The target is Wzb, a low molecular weight protein-tyrosine-phosphatase from Exiguobacterium. The site is made mostly of loops, with the start of one helix at its edge, and the binder, a 75-residue miniprotein, meets it chiefly with its second and third helices.

Target sequence: MSTRRVLFICTGNTCRSPMAMALLRSKVADQEFDVRSAGLRSMQGFDASENALQVLRERGIELEHYTQVFDDVLGRWSDIILTMTRQHKQEVGERYPELKERTFTLYEYVTGLERDINDPYGGSMNVYRQVRNELEPLVNRLVLKLTQNGNGRKTPDTRKLPKKQPKQTGE

Starting binder sequence: MNLFKLTPKEMIELWKKIKGQKLNRKEAQALYDGMMYILIKAYEKGESKEIIEQLEKDLRDIKKKLEQARREEAQ

Folding the sequences together gives this model.
């Protein structure tokens, strides 16, 4: 039984993709899912936004995160790539055509809708809360979809394992 | 000041004027957040290589100052 590898993508890996990553990690078992995030245009090893970390703390999630740059090695590592926007999805496919068929926006993957998760960076805490509140139901639907796609069998109870310690992506 | 509204050139010029000053943790954090935001937007807009490289250099400098300010606050 292999661990499913999920990669969230935004531009800088400072706000949206770390939040999505942390929310999913809080809802799935480490032995079933390896969840990471990266930025299409970022510098390696920089901090997540303080506001992103704070809105996660409001949900009892403590995240230690340093930015990770997206590349083909990380893309091929993943089983599924979930982008925050349609432009992100397009850019992944343009840079790495072989990754197109595993790359979706989060919205399209879980709802079928063509919508973007807007960048909260530069906004108030309330803007970050709105993004977290938008992400939460999408991640809940993602959990359901990921378990329904697991070889046609559900694993209904193992997904409620004890809280995991967050790890820096790319370790 | 809302650093997130500055153009890349304005942010570069601001940093040039203040980089010799001592920054407390809150000031260094604000400059770090502002510079990172401007850099990410500059990537998205396809800014010139020259502007991008200067923002990257300045962000590294600001990160060092932020790390120093964090250490001093913890003492």
């Amino acid at each position: 039984m292999s661990t499913r590898r999920v990669l969230f993508i935004c531009t800088g890996n400072t706000c949206r993709s770390p939040m999505a990553m942390a929310l999913l990690r809080s809802k799935v078992a480490d032995q079933e899912f390896d969840v990471r995030s990266a930025g299409l245009r970022s510098m390696q090893g920089f901090d997540a936004s303080e506001n992103a970390l704070q809105v996660l703390r409001e949900r009892g999630i403590e995240l230690e995160h340093y930015t990770q740059v997206f590349d083909d090695v990380l893309g091929r590592w993943s089983d599924i790539i979930l982008t925050m926007t349609r432009q992100h999805k397009q850019e992944v496919g343009e840079r790495y055509p072989e990754l197109k068929e595993r790359t979706f926006t989060l919205y399209e993957y879980v709802t079928g809708l063509e919508r973007d998760i807007n960048d909260p960076y530069g906004g108030s805490m309330n803007v970050y809360r709105q993004v977290r509140n938008e992400l939460e139901p999408l991640v809940n639907r993602l959990v359901l979809k990921l378990t329904q796609n697991g070889n046609g069998r559900k694993t209904p109870d193992t997904r409620k394992l004890p809280k995991k310690q967050p790890k820096q992506t790319g370790e | 000041m809302n650093l997130f509204k500055l153009t890349p050139k304005e942010m570069i010029e601001l940093w040039k004027k203040i980089k010799g000053q001592k920054l407390n943790r809150k000031e260094a954090q604000a400059l770090y957040d502002g510079m990172m935001y401007i850099l990410i937007k500059a990537y998205e807009k396809g800014e010139s290589k020259e502007i991008i490289e200067q923002l990257e250099k300045d962000l590294r400098d600001i990160k060092k100052k932020l790390e120093q300010a964090r250490r001093e606050e913890a003492q």

All structures and binding effects here are computed, and only experiments could confirm them. Each design makes one replacement in the parent, the best binder found up to that point.

Problem. Binder Y32, in helix 2, packs against target F46 and D47 and hydrogen-bonds to the D47 backbone. Judge the Y32H variant: does binding to the target drop?

Solution. No, predicted binding climbs sharply, and this design becomes the parent. Histidine keeps both contacts with D47 but leaves F46. Binder D33 gains a hydrogen bond to the backbone of target E50, and binder K63 a salt bridge with D47. The smaller ring may let neighbouring polar groups settle closer to the target.

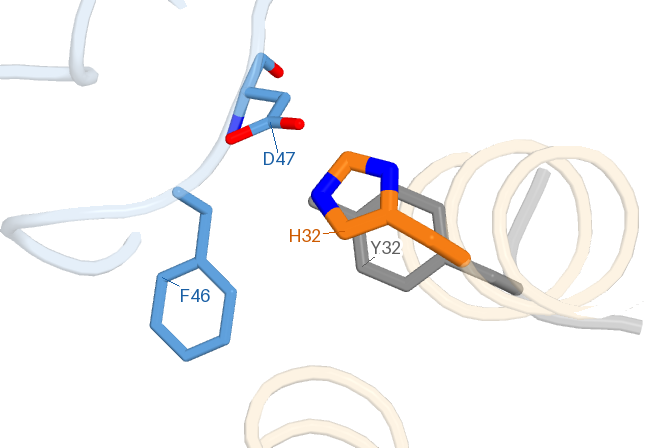
Y32H beside target F46 and D47, with the old side chain in gray, the new one in orange and target residues in blue. Each close-up shows one of several predicted models, with close polar atoms joined by dashes; some don't hold up in repeat predictions, and the text doesn't count them.

Problem. Binder Q29, also in helix 2, rests against target E50. Does Q29R leave binding intact?

Solution. Yes, and it is predicted to improve it, so Q29R joins Y32H in the parent. Arginine still lies against E50, forms salt bridges with both D47 and E50, and hydrogen-bonds to the backbone of target A48. Binder K63 loses its bridge to D47, but a long, positive side chain reaching two acids probably more than compensates.

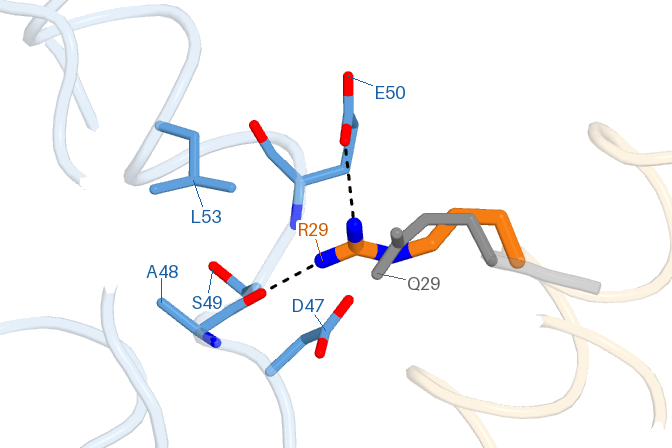
Q29R with target D47, A48, S49, E50 and L53.

Problem. Binder Y43, in helix 2, lies against target R41 and S42. Would the binder bind better or worse after Y43R?

Solution. Worse, by prediction, and the parent stays. Arginine hydrogen-bonds to the backbone of both residues but packs only against R41, which binder E44 now touches too. The added bonds apparently cannot make up for the way tyrosine fits this loop.

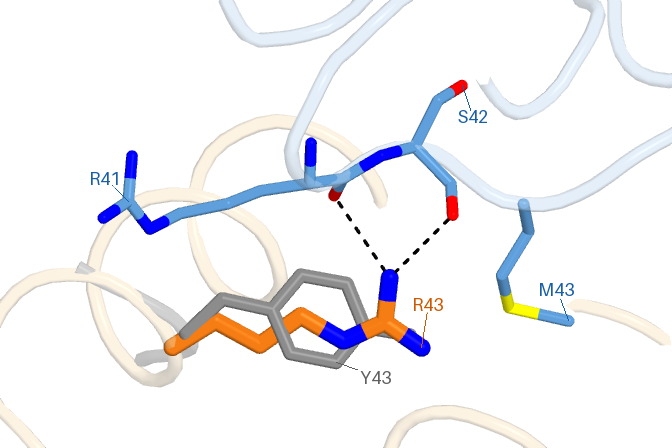
Y43R with target R41, S42 and M43.

Problem. Binder L39, one turn earlier in helix 2, makes a hydrophobic contact with target M43. Is L39M harmful or helpful?

Solution. Harmful, the prediction suggests, so leucine remains. Methionine touches the same M43, and the contacts do not explain the loss. Perhaps branched leucine fills the space better than a more flexible chain.

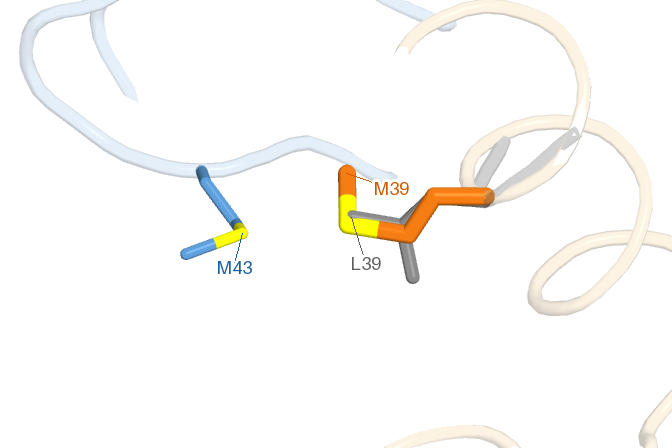
L39M next to target M43.

Problem. Binder E44, in helix 2, sits against target T11 and hydrogen-bonds to it. Is E44W tolerated without loss of affinity?

Solution. No, predicted affinity falls, and the design is set aside. Tryptophan leaves T11 for target R41 and Q87, while the backbone of binder Y43 gains a hydrogen bond to R41. The polar link to T11 seems to be worth more than these new contacts.

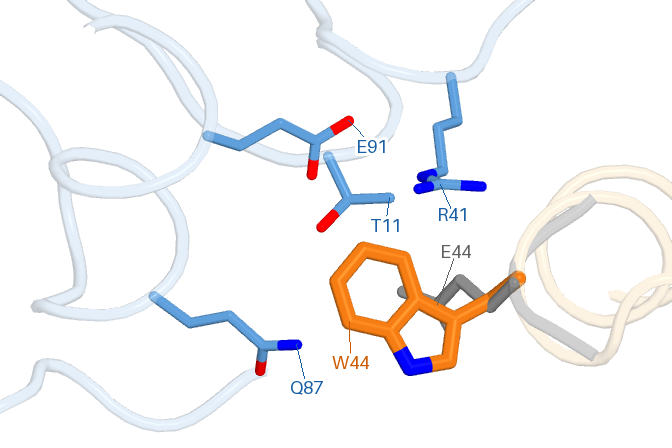
E44W with target T11, R41, Q87 and E91.

Problem. Binder R60, in helix 3, leans on target M43. Judge the R60Y variant: does binding drop?

Solution. No, computed binding holds steady, and the parent is kept. Tyrosine touches target F46 as well as M43, with no clear gain. Arginine has no salt bridge to the target here, which may be why its charge is not missed.

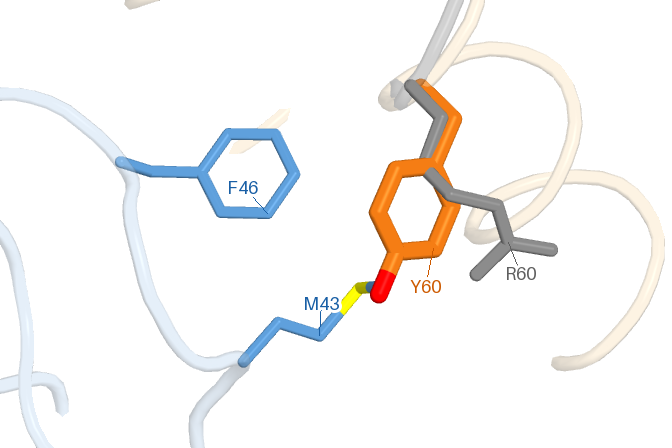
R60Y with target M43 and F46.

Problem. Binder L66, further along helix 3, only grazes target D47. Does L66M leave binding intact?

Solution. Yes, predicted binding is essentially untouched, and the replacement is not adopted. Methionine is just as marginal a neighbour of D47. Exchanging hydrophobic chains of similar size at the rim probably changes little that the target can feel.

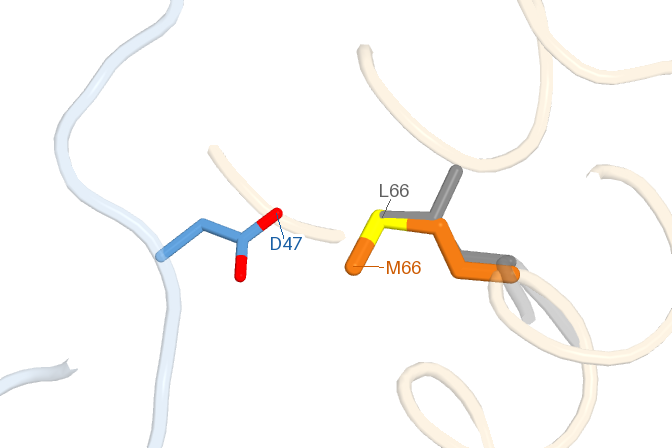
L66M near target D47.

Problem. Return to binder E44 and its hydrogen bond to target T11. Would the binder bind better or worse after E44R?

Solution. Worse, according to the model, so glutamate stays. Arginine still touches T11 and forms a salt bridge with target D119, but it loses the hydrogen bond and brings positive charge close to target R16. Repulsion may contribute, though the feature shared with E44W is the missing bond to T11.

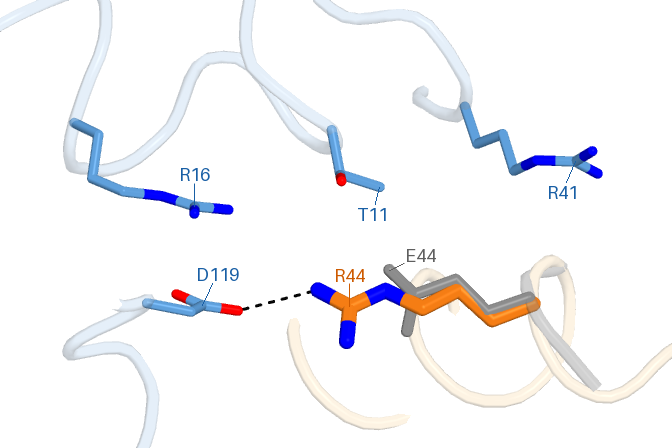
E44R with target T11, R16, R41 and D119.

Problem. Consider binder Y43 again, resting on target R41 and S42. Is Y43Q harmful or helpful?

Solution. It is predicted to be harmful, and the parent is unchanged. Glutamine reaches only R41, and binder M36 loses its contact with target T14. Because glutamine is neutral, the arginine result is unlikely to be about charge alone: both side chains give up tyrosine's packing against S42.

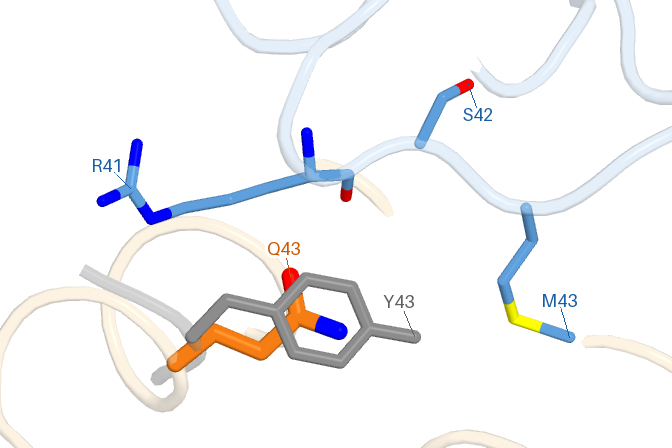
Y43Q with target R41, S42 and M43.

Problem. Binder L66 makes only its glancing contact with target D47. Is L66Y tolerated without loss of affinity?

Solution. No, affinity is expected to fall, so leucine is retained. Tyrosine itself hardly meets D47, yet binder R29 and R70 both lose their salt bridges to that residue. A bulky ring may disturb this charged cluster where the slimmer methionine does not.

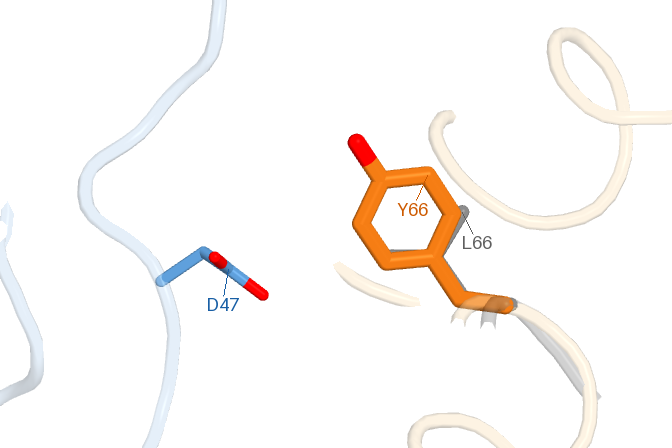
L66Y near target D47.

Problem. The parent still has R60 lying against target M43. Judge the R60L variant: does binding drop?

Solution. No, it stays about level in the prediction, and the parent stands. Like tyrosine, leucine contacts both M43 and F46 on the target. Three quite different side chains fare alike, which suggests that some nonpolar surface against M43 is enough here.

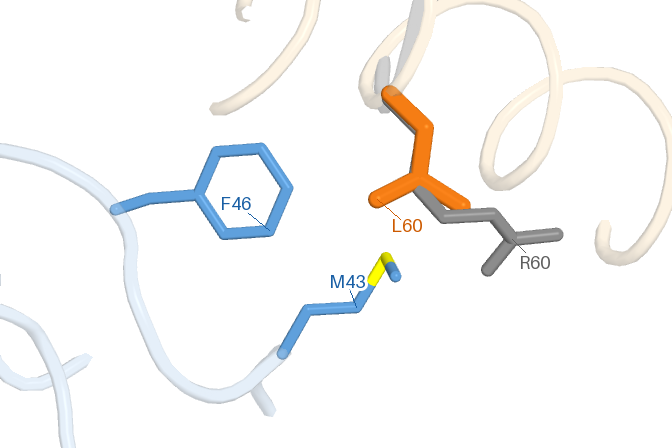
R60L with target M43 and F46.

Problem. Binder Y43 spans target R41 and S42. Does Y43S leave binding intact?

Solution. No, it severely impairs predicted binding and is discarded. The model cannot place this binder on the target with confidence, so no contacts can be trusted. Serine is plausibly too short to provide even the R41 packing that arginine and glutamine preserve.

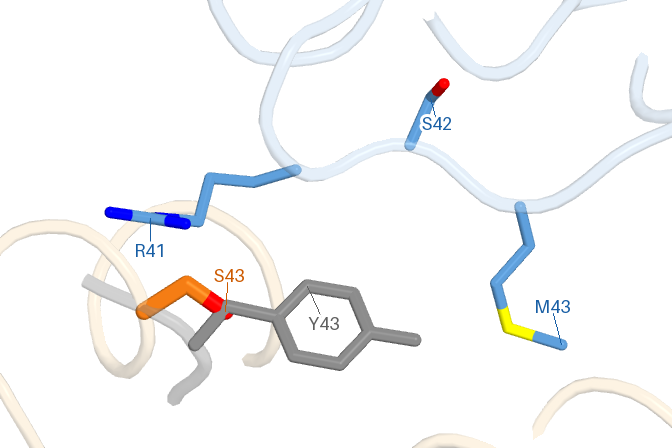
Y43S with target R41, S42 and M43.

Problem. Binder Y37, in helix 2, covers target Y121 and G122. Would the binder bind better or worse after Y37H?

Solution. Worse, in the computed comparison, so tyrosine remains. Histidine keeps Y121 but no longer reaches G122, and binder M36 loses contact with target F46. The exchange favored at position 32 seems to remove useful surface here, where a larger ring can lie across both residues.

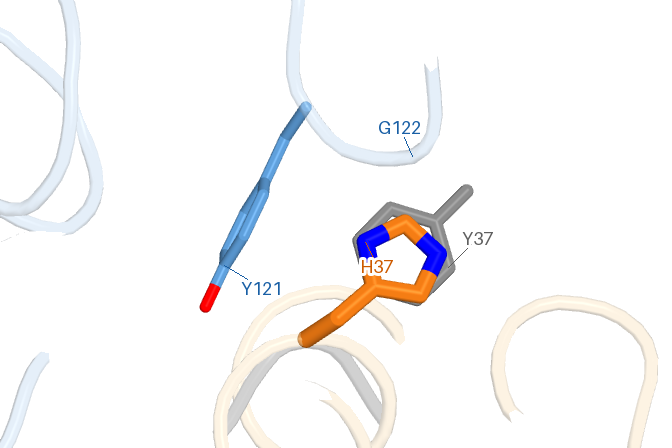
Y37H with target Y121 and G122.

Problem. Binder R70, in helix 3, forms a salt bridge with target D47. Is R70K harmful or helpful?

Solution. Neither, as far as the prediction shows, and arginine is kept. Lysine preserves the bridge. Binder K63 trades its hydrogen bond to the backbone of target G45 for a bridge to D47, while binder E67 brings a negative charge near D47. These shifts may cancel, and either positive residue appears to serve.

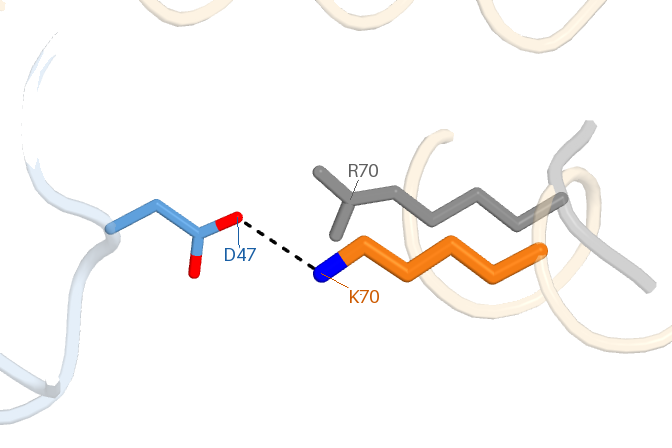
R70K next to target D47.

Problem. Binder Y43 presents a hydroxyl-bearing ring to target R41 and S42. Is Y43F tolerated without loss of affinity?

Solution. No, modelled affinity declines, and the parent is retained. Phenylalanine packs against both residues, and its backbone hydrogen-bonds to R41, so the contacts offer no explanation. The hydroxyl is the only chemical difference, implying that it matters along with the ring, although it has no identified hydrogen-bond partner on the target.

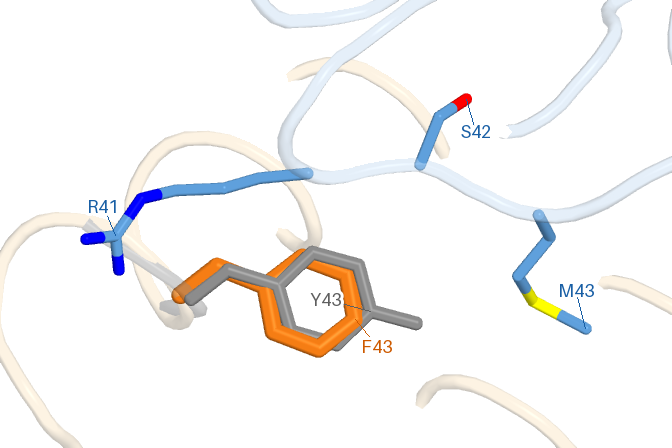
Y43F with target R41, S42 and M43.

The best design overall is Q29R/Y32H, predicted to bind far better than the starting binder and with a confidently modelled interface.

Final binder sequence: MNLFKLTPKEMIELWKKIKGQKLNRKEARALHDGMMYILIKAYEKGESKEIIEQLEKDLRDIKKKLEQARREEAQ

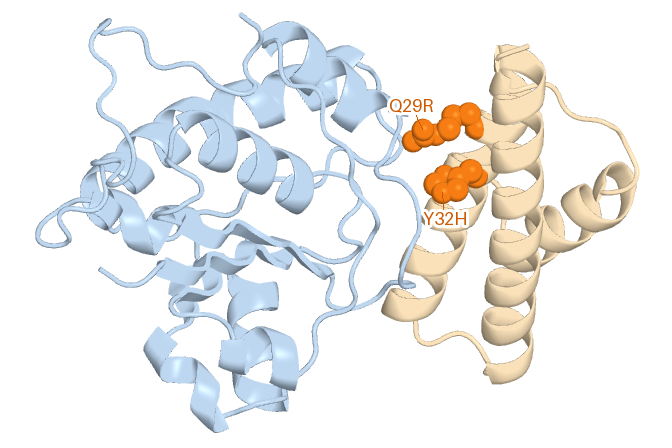
The final complex, with the target in pale blue, the binder in pale orange and the side chains of Q29R/Y32H as orange spheres.

What does this target want from a binder? At its acidic patch, D47 and E50, the predictions favor arginine at binder position 29 and compact histidine at 32. Lysine does as well as arginine at 70, where both bridge to D47. Along the rest of helix 2, they favor tyrosine at 37 over target Y121 and G122, leucine at 39 against target M43, tyrosine at 43 against target R41 and S42, and glutamate at 44 bonded to target T11. Binder M36, I40 and L59 add hydrophobic packing, though none has been varied.

Binder position 60 is predicted to accept arginine, tyrosine or leucine, and 66 either leucine or methionine. The predictions argue against a bulky ring at 66, a smaller ring at 37, methionine at 39, giving up the hydrogen bond at 44, and every substitute tried for tyrosine at 43, serine above all.